Q: The target is eukaryotic translation elongation factor 1 epsilon-1: MAAAAELKLLEKSLGLSKGNKYSAQGERQIPVLQINNGPSLTGLTTIATHLVKQANKEHLLGSTAEEKAMVQQWLEYRVTQVDRHSTKEDAHTLLKDLNSYLEDKVYLTGYNLTLADILLYYGLHRFIVDLTVQEKEKYLNVSRWFCHIQHYPGIRQHLSTVVFVKNRLYATSH

The starting binder is a nanobody: QVQLVESGGGLVQVGGSLRLSCVVSGSTLDYIPMGWYRQAPGKRREMVADIFEDDPQFYAGSVKGRFTISRDNAKKTSYLQMNNVKPEDTGVYYCRLYPEDGYWGQGTQVTVSS

Where does it sit?

A: On the target's helical stretch from Leu140 to His151 and nearby loops, including Asp104 to Leu113, Tyr152 and Pro153. Numbering is sequential along each chain, without an antibody scheme. All structures and outcomes here are computed, and none is confirmed by experiment.

Q: The first step swaps binder Asp50→Glu and Asp101→Arg. Asp50 hydrogen-bonds to target His148, and Asp101 to target Asn112. What happens?

A: A large predicted loss. Glu50 keeps its bond, but Arg101 only grazes Asn112 and the binder shifts. Extra length or the reversed charge may be responsible.

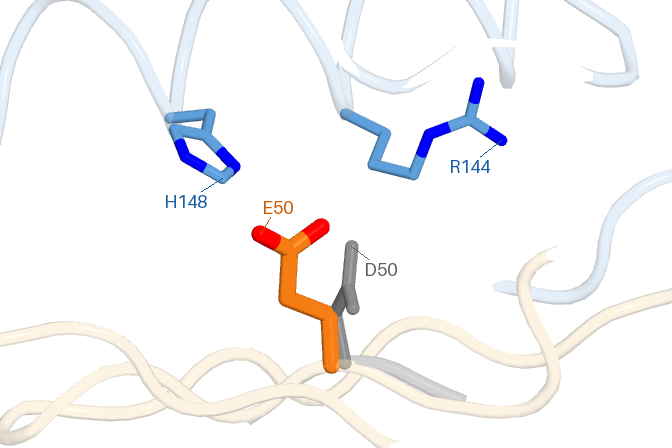
Asp50→Glu near Arg144 and His148, with the old side chain gray, the new one orange and target residues blue. Here and below, any dashes link polar atoms that lie close in one sampled model; the text goes by what most predictions agree on, which may be fewer bonds.

Q: Back on the starting design, what about Phe52→Trp, Tyr59→Gly and Pro99→Ser? Phe52 rests on target Cys147, His148 and His151, Pro99 on target Tyr152 and Pro153, and Tyr59 has no steady partner.

A: These are computed to be strongly unfavorable, leaving no reliable placement. Tryptophan may be too bulky, or serine a poor substitute for proline's rigid ring.

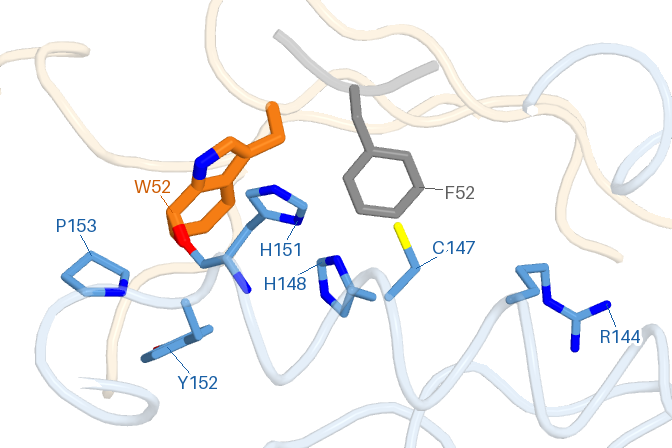
Phe52→Trp beside target Cys147, His148 and His151.

Q: And Tyr31→Ser, Phe58→Glu and Tyr98→Phe? Tyr31 brushes target His151. Phe58 lies across target Leu140, Ser143, Arg144, Cys147 and Phe164, and Tyr98 against target Val106, Tyr107 and His148.

A: The variant comes out far behind in the prediction, with its position uncertain. Putting a charge on Phe58's largely nonpolar patch is a plausible cause.

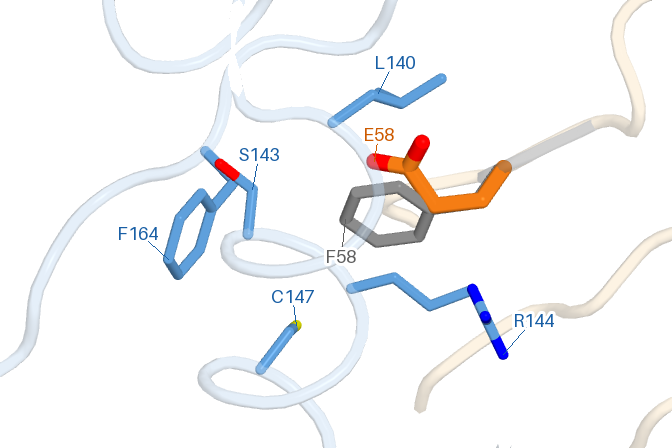
Phe58→Glu overlaid on the earlier pose, near target Leu140, Arg144 and Phe164.

Q: Next come Pro56→Ile and Tyr98→His. Pro56 skims target Phe164 and Lys166, and Tyr98 touches the same residues as before.

A: The prediction is essentially unchanged, so the starting design stays. Ile56 meets Phe164, while His98 keeps Val106 and His148. The smaller ring seems tolerated.

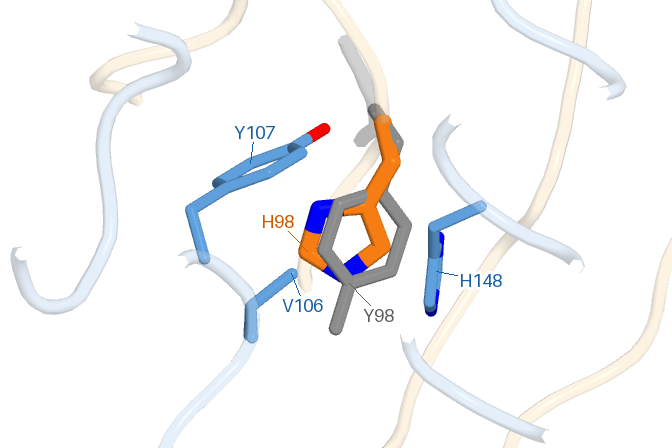
Tyr98→His beside target Val106, Tyr107 and His148.

Q: What of Ile32→Asn and Pro33→Ile in CDR1? Ile32 has no steady contact, and Pro33 just reaches target His148.

A: A predicted gain, and this becomes the current lead. Asn32 hydrogen-bonds to the backbone of target His151, and Ile33 presses against His148. The binder shifts, and its framework Met47 forms a backbone-to-backbone bond with target Asp104. Closer fit around the histidines probably helps, though the swaps cannot be credited separately.

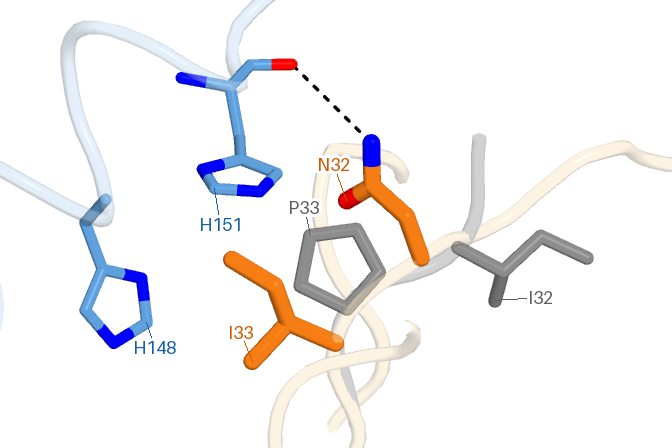
Pro33→Ile and Ile32→Asn near target His148 and His151.

Q: On that lead, how do Asp50→Asn and Asp101→Tyr fare? Asp50 touches target Arg144 and bonds to His148. Asp101 now sits lightly against target Tyr107, Leu113 and Tyr152.

A: They are predicted to impair binding severely. Tyr101 bonds to Tyr152, but Asn50 loses His148, and the new bonds from binder Asn32 and Met47 disappear. Removing an acid beside Arg144 and His148 may unsettle the pose.

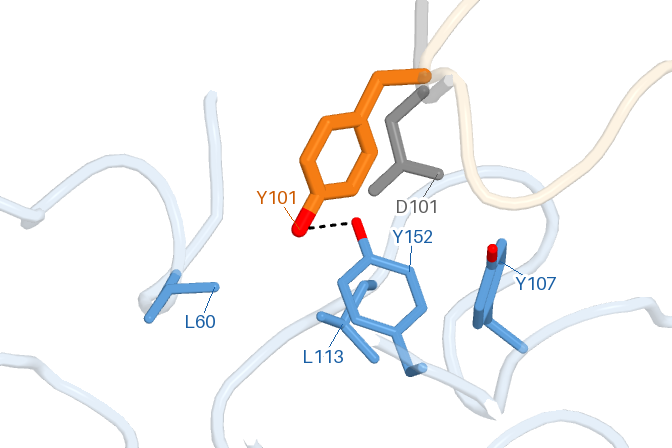
Asp101→Tyr among target Tyr107, Leu113 and Tyr152.

Q: Consider Asp54→Glu, Phe58→Val and Arg96→His. Asp54 grazes target His151, Phe58 covers target Leu140, Ser143, Arg144 and Leu169, and Arg96 bonds to the backbone of target Tyr111.

A: The predicted loss is large, and no dependable pose emerges. Valine and histidine may both be too short to replace those contacts.

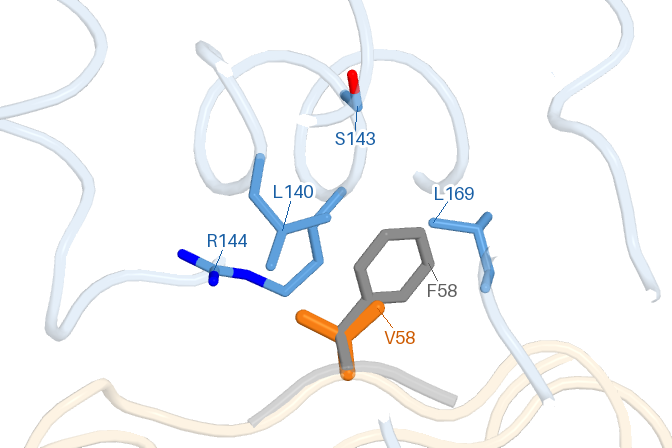
Phe58→Val overlaid on the earlier pose, near target Leu140, Arg144 and Leu169.

Q: How about Asn32→Thr, Asp55→Gln and Gln57→Leu? Asn32 bonds to the backbone of target His151, while Asp55 and Gln57 brush target Lys166 and Tyr170, respectively.

A: This is computed to be highly unfavorable, and the binder's placement is unclear. Threonine may miss the backbone bond, but the contacts do little to explain so large a drop.

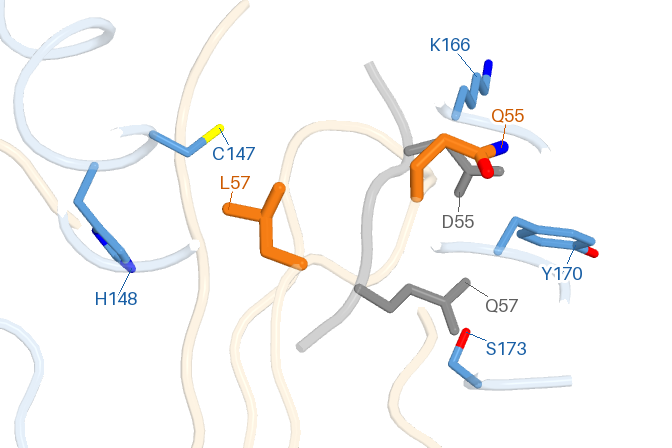
Gln57→Leu and Asp55→Gln overlaid on the earlier pose, near target Lys166 and Tyr170.

Q: Now take Leu29→Ser, Gln57→Thr and Tyr98→His. Leu29 has no steady partner, Gln57 skims target Tyr170, and Tyr98 rests on target Val106, Tyr107 and His148.

A: The variant comes out ahead in the prediction and becomes the current lead. His98 keeps those neighbors and adds a hydrogen bond to Tyr107. Ser29 makes no steady contact, and Thr57 grazes target Lys166. Binder Tyr31 takes over target His151 from Asn32, and binder Asp101 settles against target Tyr152. The polar ring may help, but His98 brought no gain alongside Ile56, so context seems to matter.

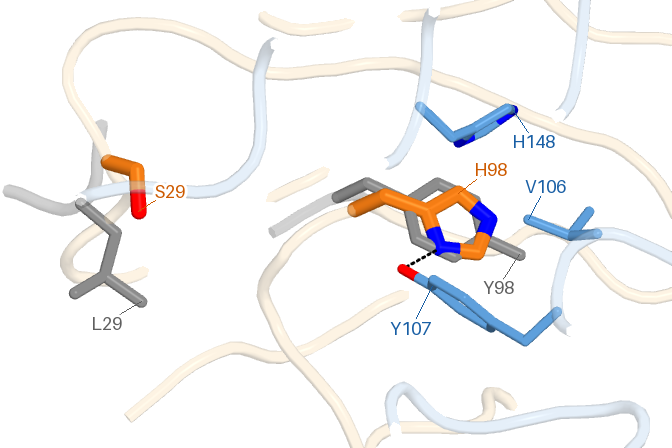
Tyr98→His and Leu29→Ser, with target Val106, Tyr107 and His148.

Q: From there, what do Phe52→Pro and Gly102→Ala do? Phe52 still spans target Cys147, His148 and His151, and Gly102 just reaches target Asn112.

A: They bring a steep predicted loss. Pro52 retains only a light touch on Cys147, and Ala102 has no steady contact. Proline probably cannot cover the histidines as a flat aromatic ring does.

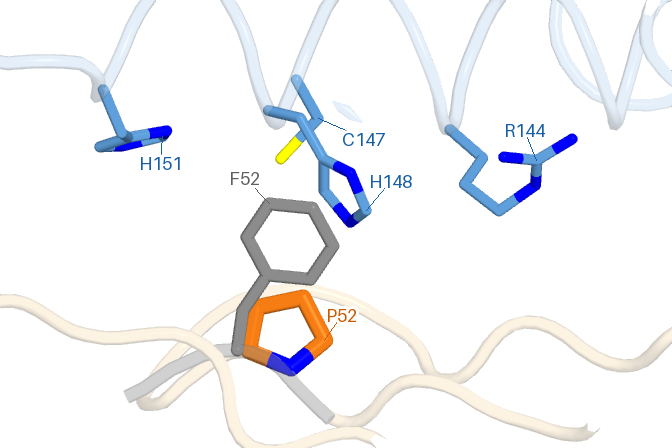
Phe52→Pro beside target Cys147, His148 and His151.

Q: And Asp50→Gly with Phe52→Asn, replacing the bond to target His148 and that same ring?

A: This is computed to be unfavorable, though less drastically. Neither new residue holds a steady contact. The binder shifts, and its Arg44 forms a salt bridge with target Glu66, which may partly offset the loss.

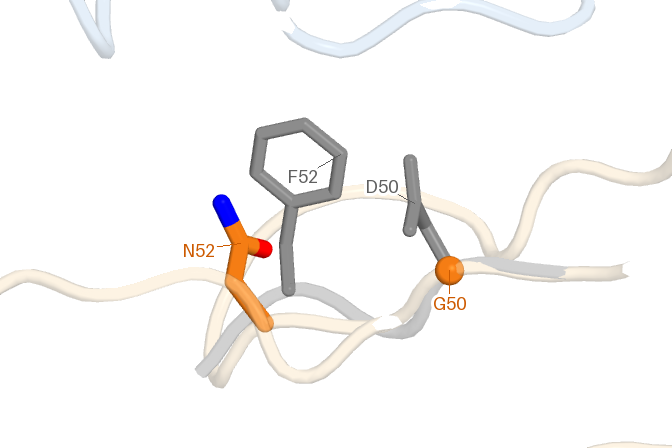
Phe52→Asn and Asp50→Gly, with the old binder overlaid on the new pose and no target residue close enough to draw.

Q: What about Arg96→Tyr and Asp101→Ser in CDR3? Arg96 bonds to the backbone of target Tyr111, and Asp101 now bonds to target Tyr152.

A: The pair falls far behind in the prediction. Tyr96 leans on target Val106, and Ser101 only brushes Tyr107 and Tyr152. The added packing apparently cannot make up for the original bonds.

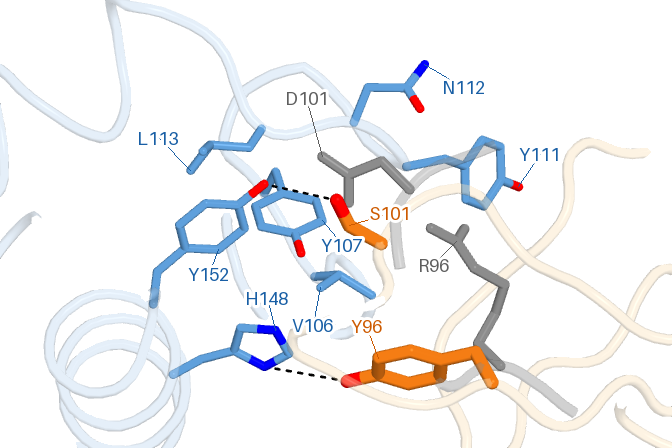
Asp101→Ser and Arg96→Tyr near target Val106, Tyr111 and Tyr152.

Q: Next are Ile33→Glu, Phe58→Leu and Gly102→Tyr. Ile33 touches target His148, Phe58 covers target Leu140 and Arg144, and Gly102 grazes target Asn112.

A: These are predicted to impair binding greatly, with no trustworthy pose. Leucine stays nonpolar but lacks the ring's broad face. The added charge at 33 or bulk at 102 could matter just as much.

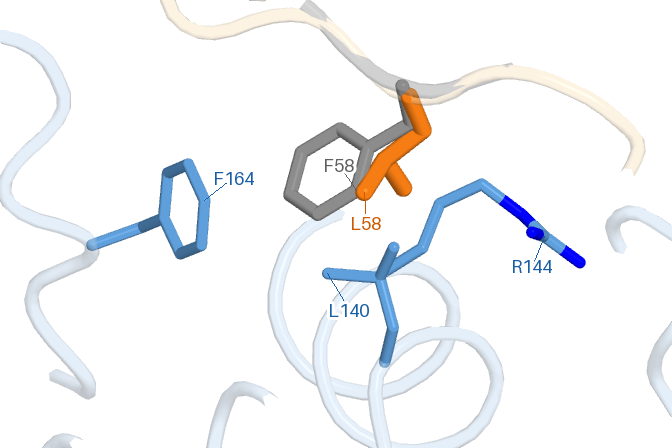
Phe58→Leu overlaid on the earlier pose, near target Leu140, Arg144 and Phe164.

Q: How do Pro56→Asn, Thr57→Tyr and Arg96→His compare? Pro56 skims target Phe164, Thr57 skims target Lys166, and Arg96 holds the backbone of target Tyr111.

A: A large predicted loss. Tyr57 reaches target Asn167, Arg168 and Ala171, but Asn56 makes only glancing contacts and His96 nothing steady. Binder Tyr31 also loses its bond to target His151. Contacts at the edge seem a poor trade for these bonds.

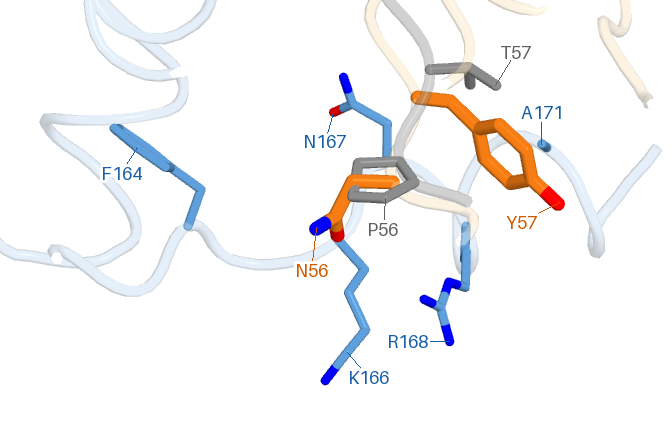
Thr57→Tyr and Pro56→Asn near target Phe164, Asn167, Arg168 and Ala171.

Q: And Phe58→Gln with Pro99→Asn? Phe58 lies on target Leu140 and Arg144, and Pro99 on target Tyr152 and Pro153.

A: They are computed to be very unfavorable. Gln58 keeps only Arg144, and Asn99 bonds to Tyr152 through its own backbone. The binder shifts, and its Met47 loses the bond to target Asp104. Polar amides probably suit these packing sites poorly.

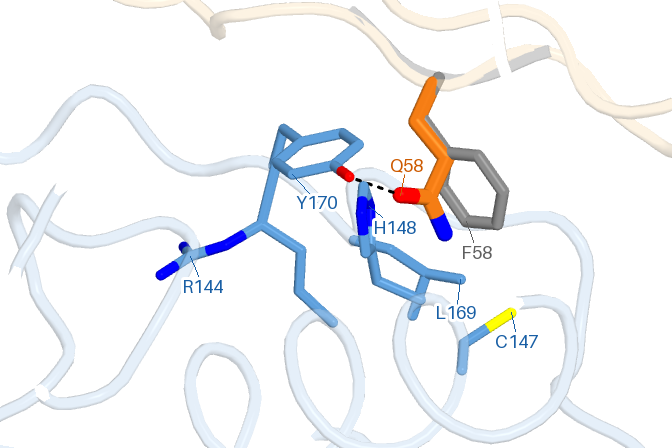
Phe58→Gln near target Arg144, Cys147 and His148, with the old binder overlaid on the new pose.

Q: Suppose Phe58→Gln comes with Tyr31→Asp and Asp101→Glu. Besides Phe58's packing, that affects Tyr31's bond to target His151 and Asp101's to target Tyr152.

A: The variant comes out far behind in the prediction, with no credible placement. Losing aromatic rings is a likely cause, though the longer acid may contribute.

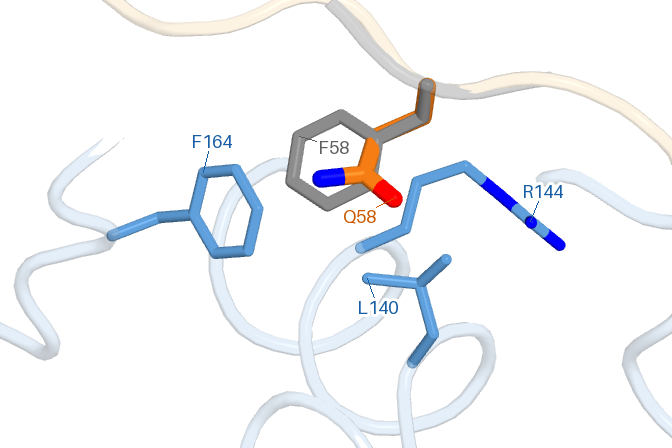
Phe58→Gln overlaid on the earlier pose, near target Leu140, Arg144 and Phe164.

Q: What about Phe52→Tyr and Asp101→Asn? Phe52 covers target Cys147, His148 and His151, and Asp101 bonds to target Tyr152.

A: Although the swaps are conservative, the predicted loss is large. Tyr52 keeps the packing and bonds to the backbone of His148, but binder Asp50 and Tyr31 lose their bonds to the histidines, and Asn101 only brushes Tyr152. The hydroxyl may disturb its neighbors, or position 101 may need its charge.

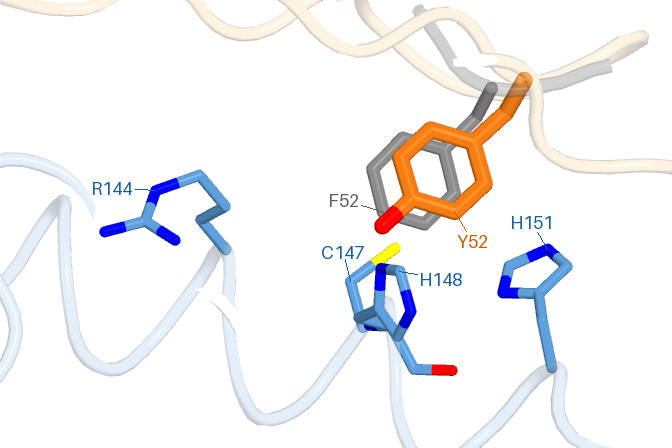
Phe52→Tyr beside target Cys147, His148 and His151.

Q: And Phe52→Leu, Pro99→Asp and Asp101→Gly? Phe52 has those same partners, Pro99 rests on target Tyr152 and Pro153, and Asp101 bonds to Tyr152.

A: They are predicted to impair binding sharply, and the pose is unresolved. Altering the helix and loop contacts together probably leaves too little support.

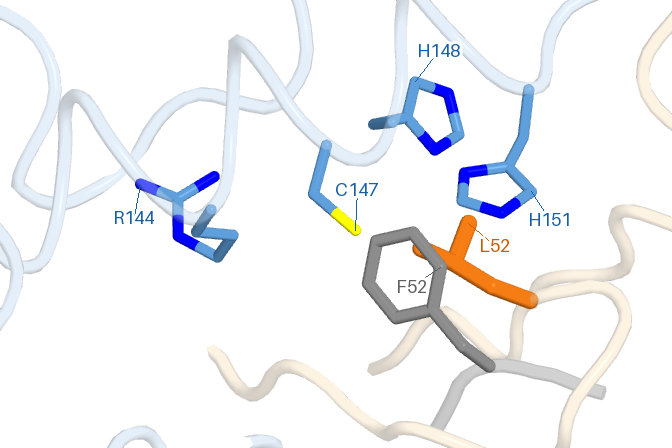
Phe52→Leu near target Cys147, His148 and His151.

Q: Which design is best overall?

A: The one carrying Leu29→Ser, Ile32→Asn, Pro33→Ile, Gln57→Thr and Tyr98→His. It comes out far ahead of the start in the prediction, with a confidently modelled interface.

Its sequence is: QVQLVESGGGLVQVGGSLRLSCVVSGSTSDYNIMGWYRQAPGKRREMVADIFEDDPTFYAGSVKGRFTISRDNAKKTSYLQMNNVKPEDTGVYYCRLHPEDGYWGQGTQVTVSS

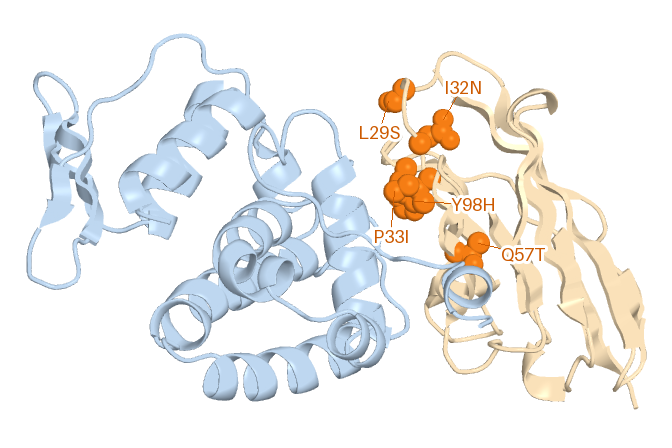
The final complex, with the target pale blue, the binder pale orange and side chains that differ from the start as orange spheres.

Q: So what does this target want from a binder?

A: Along the target's helix, the predictions favor aromatic cover: binder Phe52 over Cys147, His148 and His151, Phe58 over Leu140 and Arg144, and Tyr31 against His151. Target His148 also takes packing from Ile33 and a hydrogen bond from the short acid Asp50.

At the target's loops, they favor binder Arg96 reaching the Tyr111 backbone, a polar His98 ring beside Tyr107, rigid Pro99 on Tyr152 and Pro153, and Asp101 bonded to Tyr152. The binder's framework adds Tyr37 on target Val106 and Tyr111, and Arg44 and Met47 at target Asp104.

The predictions argue against replacing either phenylalanine, altering Asp50 or Asp101, or trading Arg96 or Pro99 for new contacts. Because the swaps come in groups, each single preference remains an inference.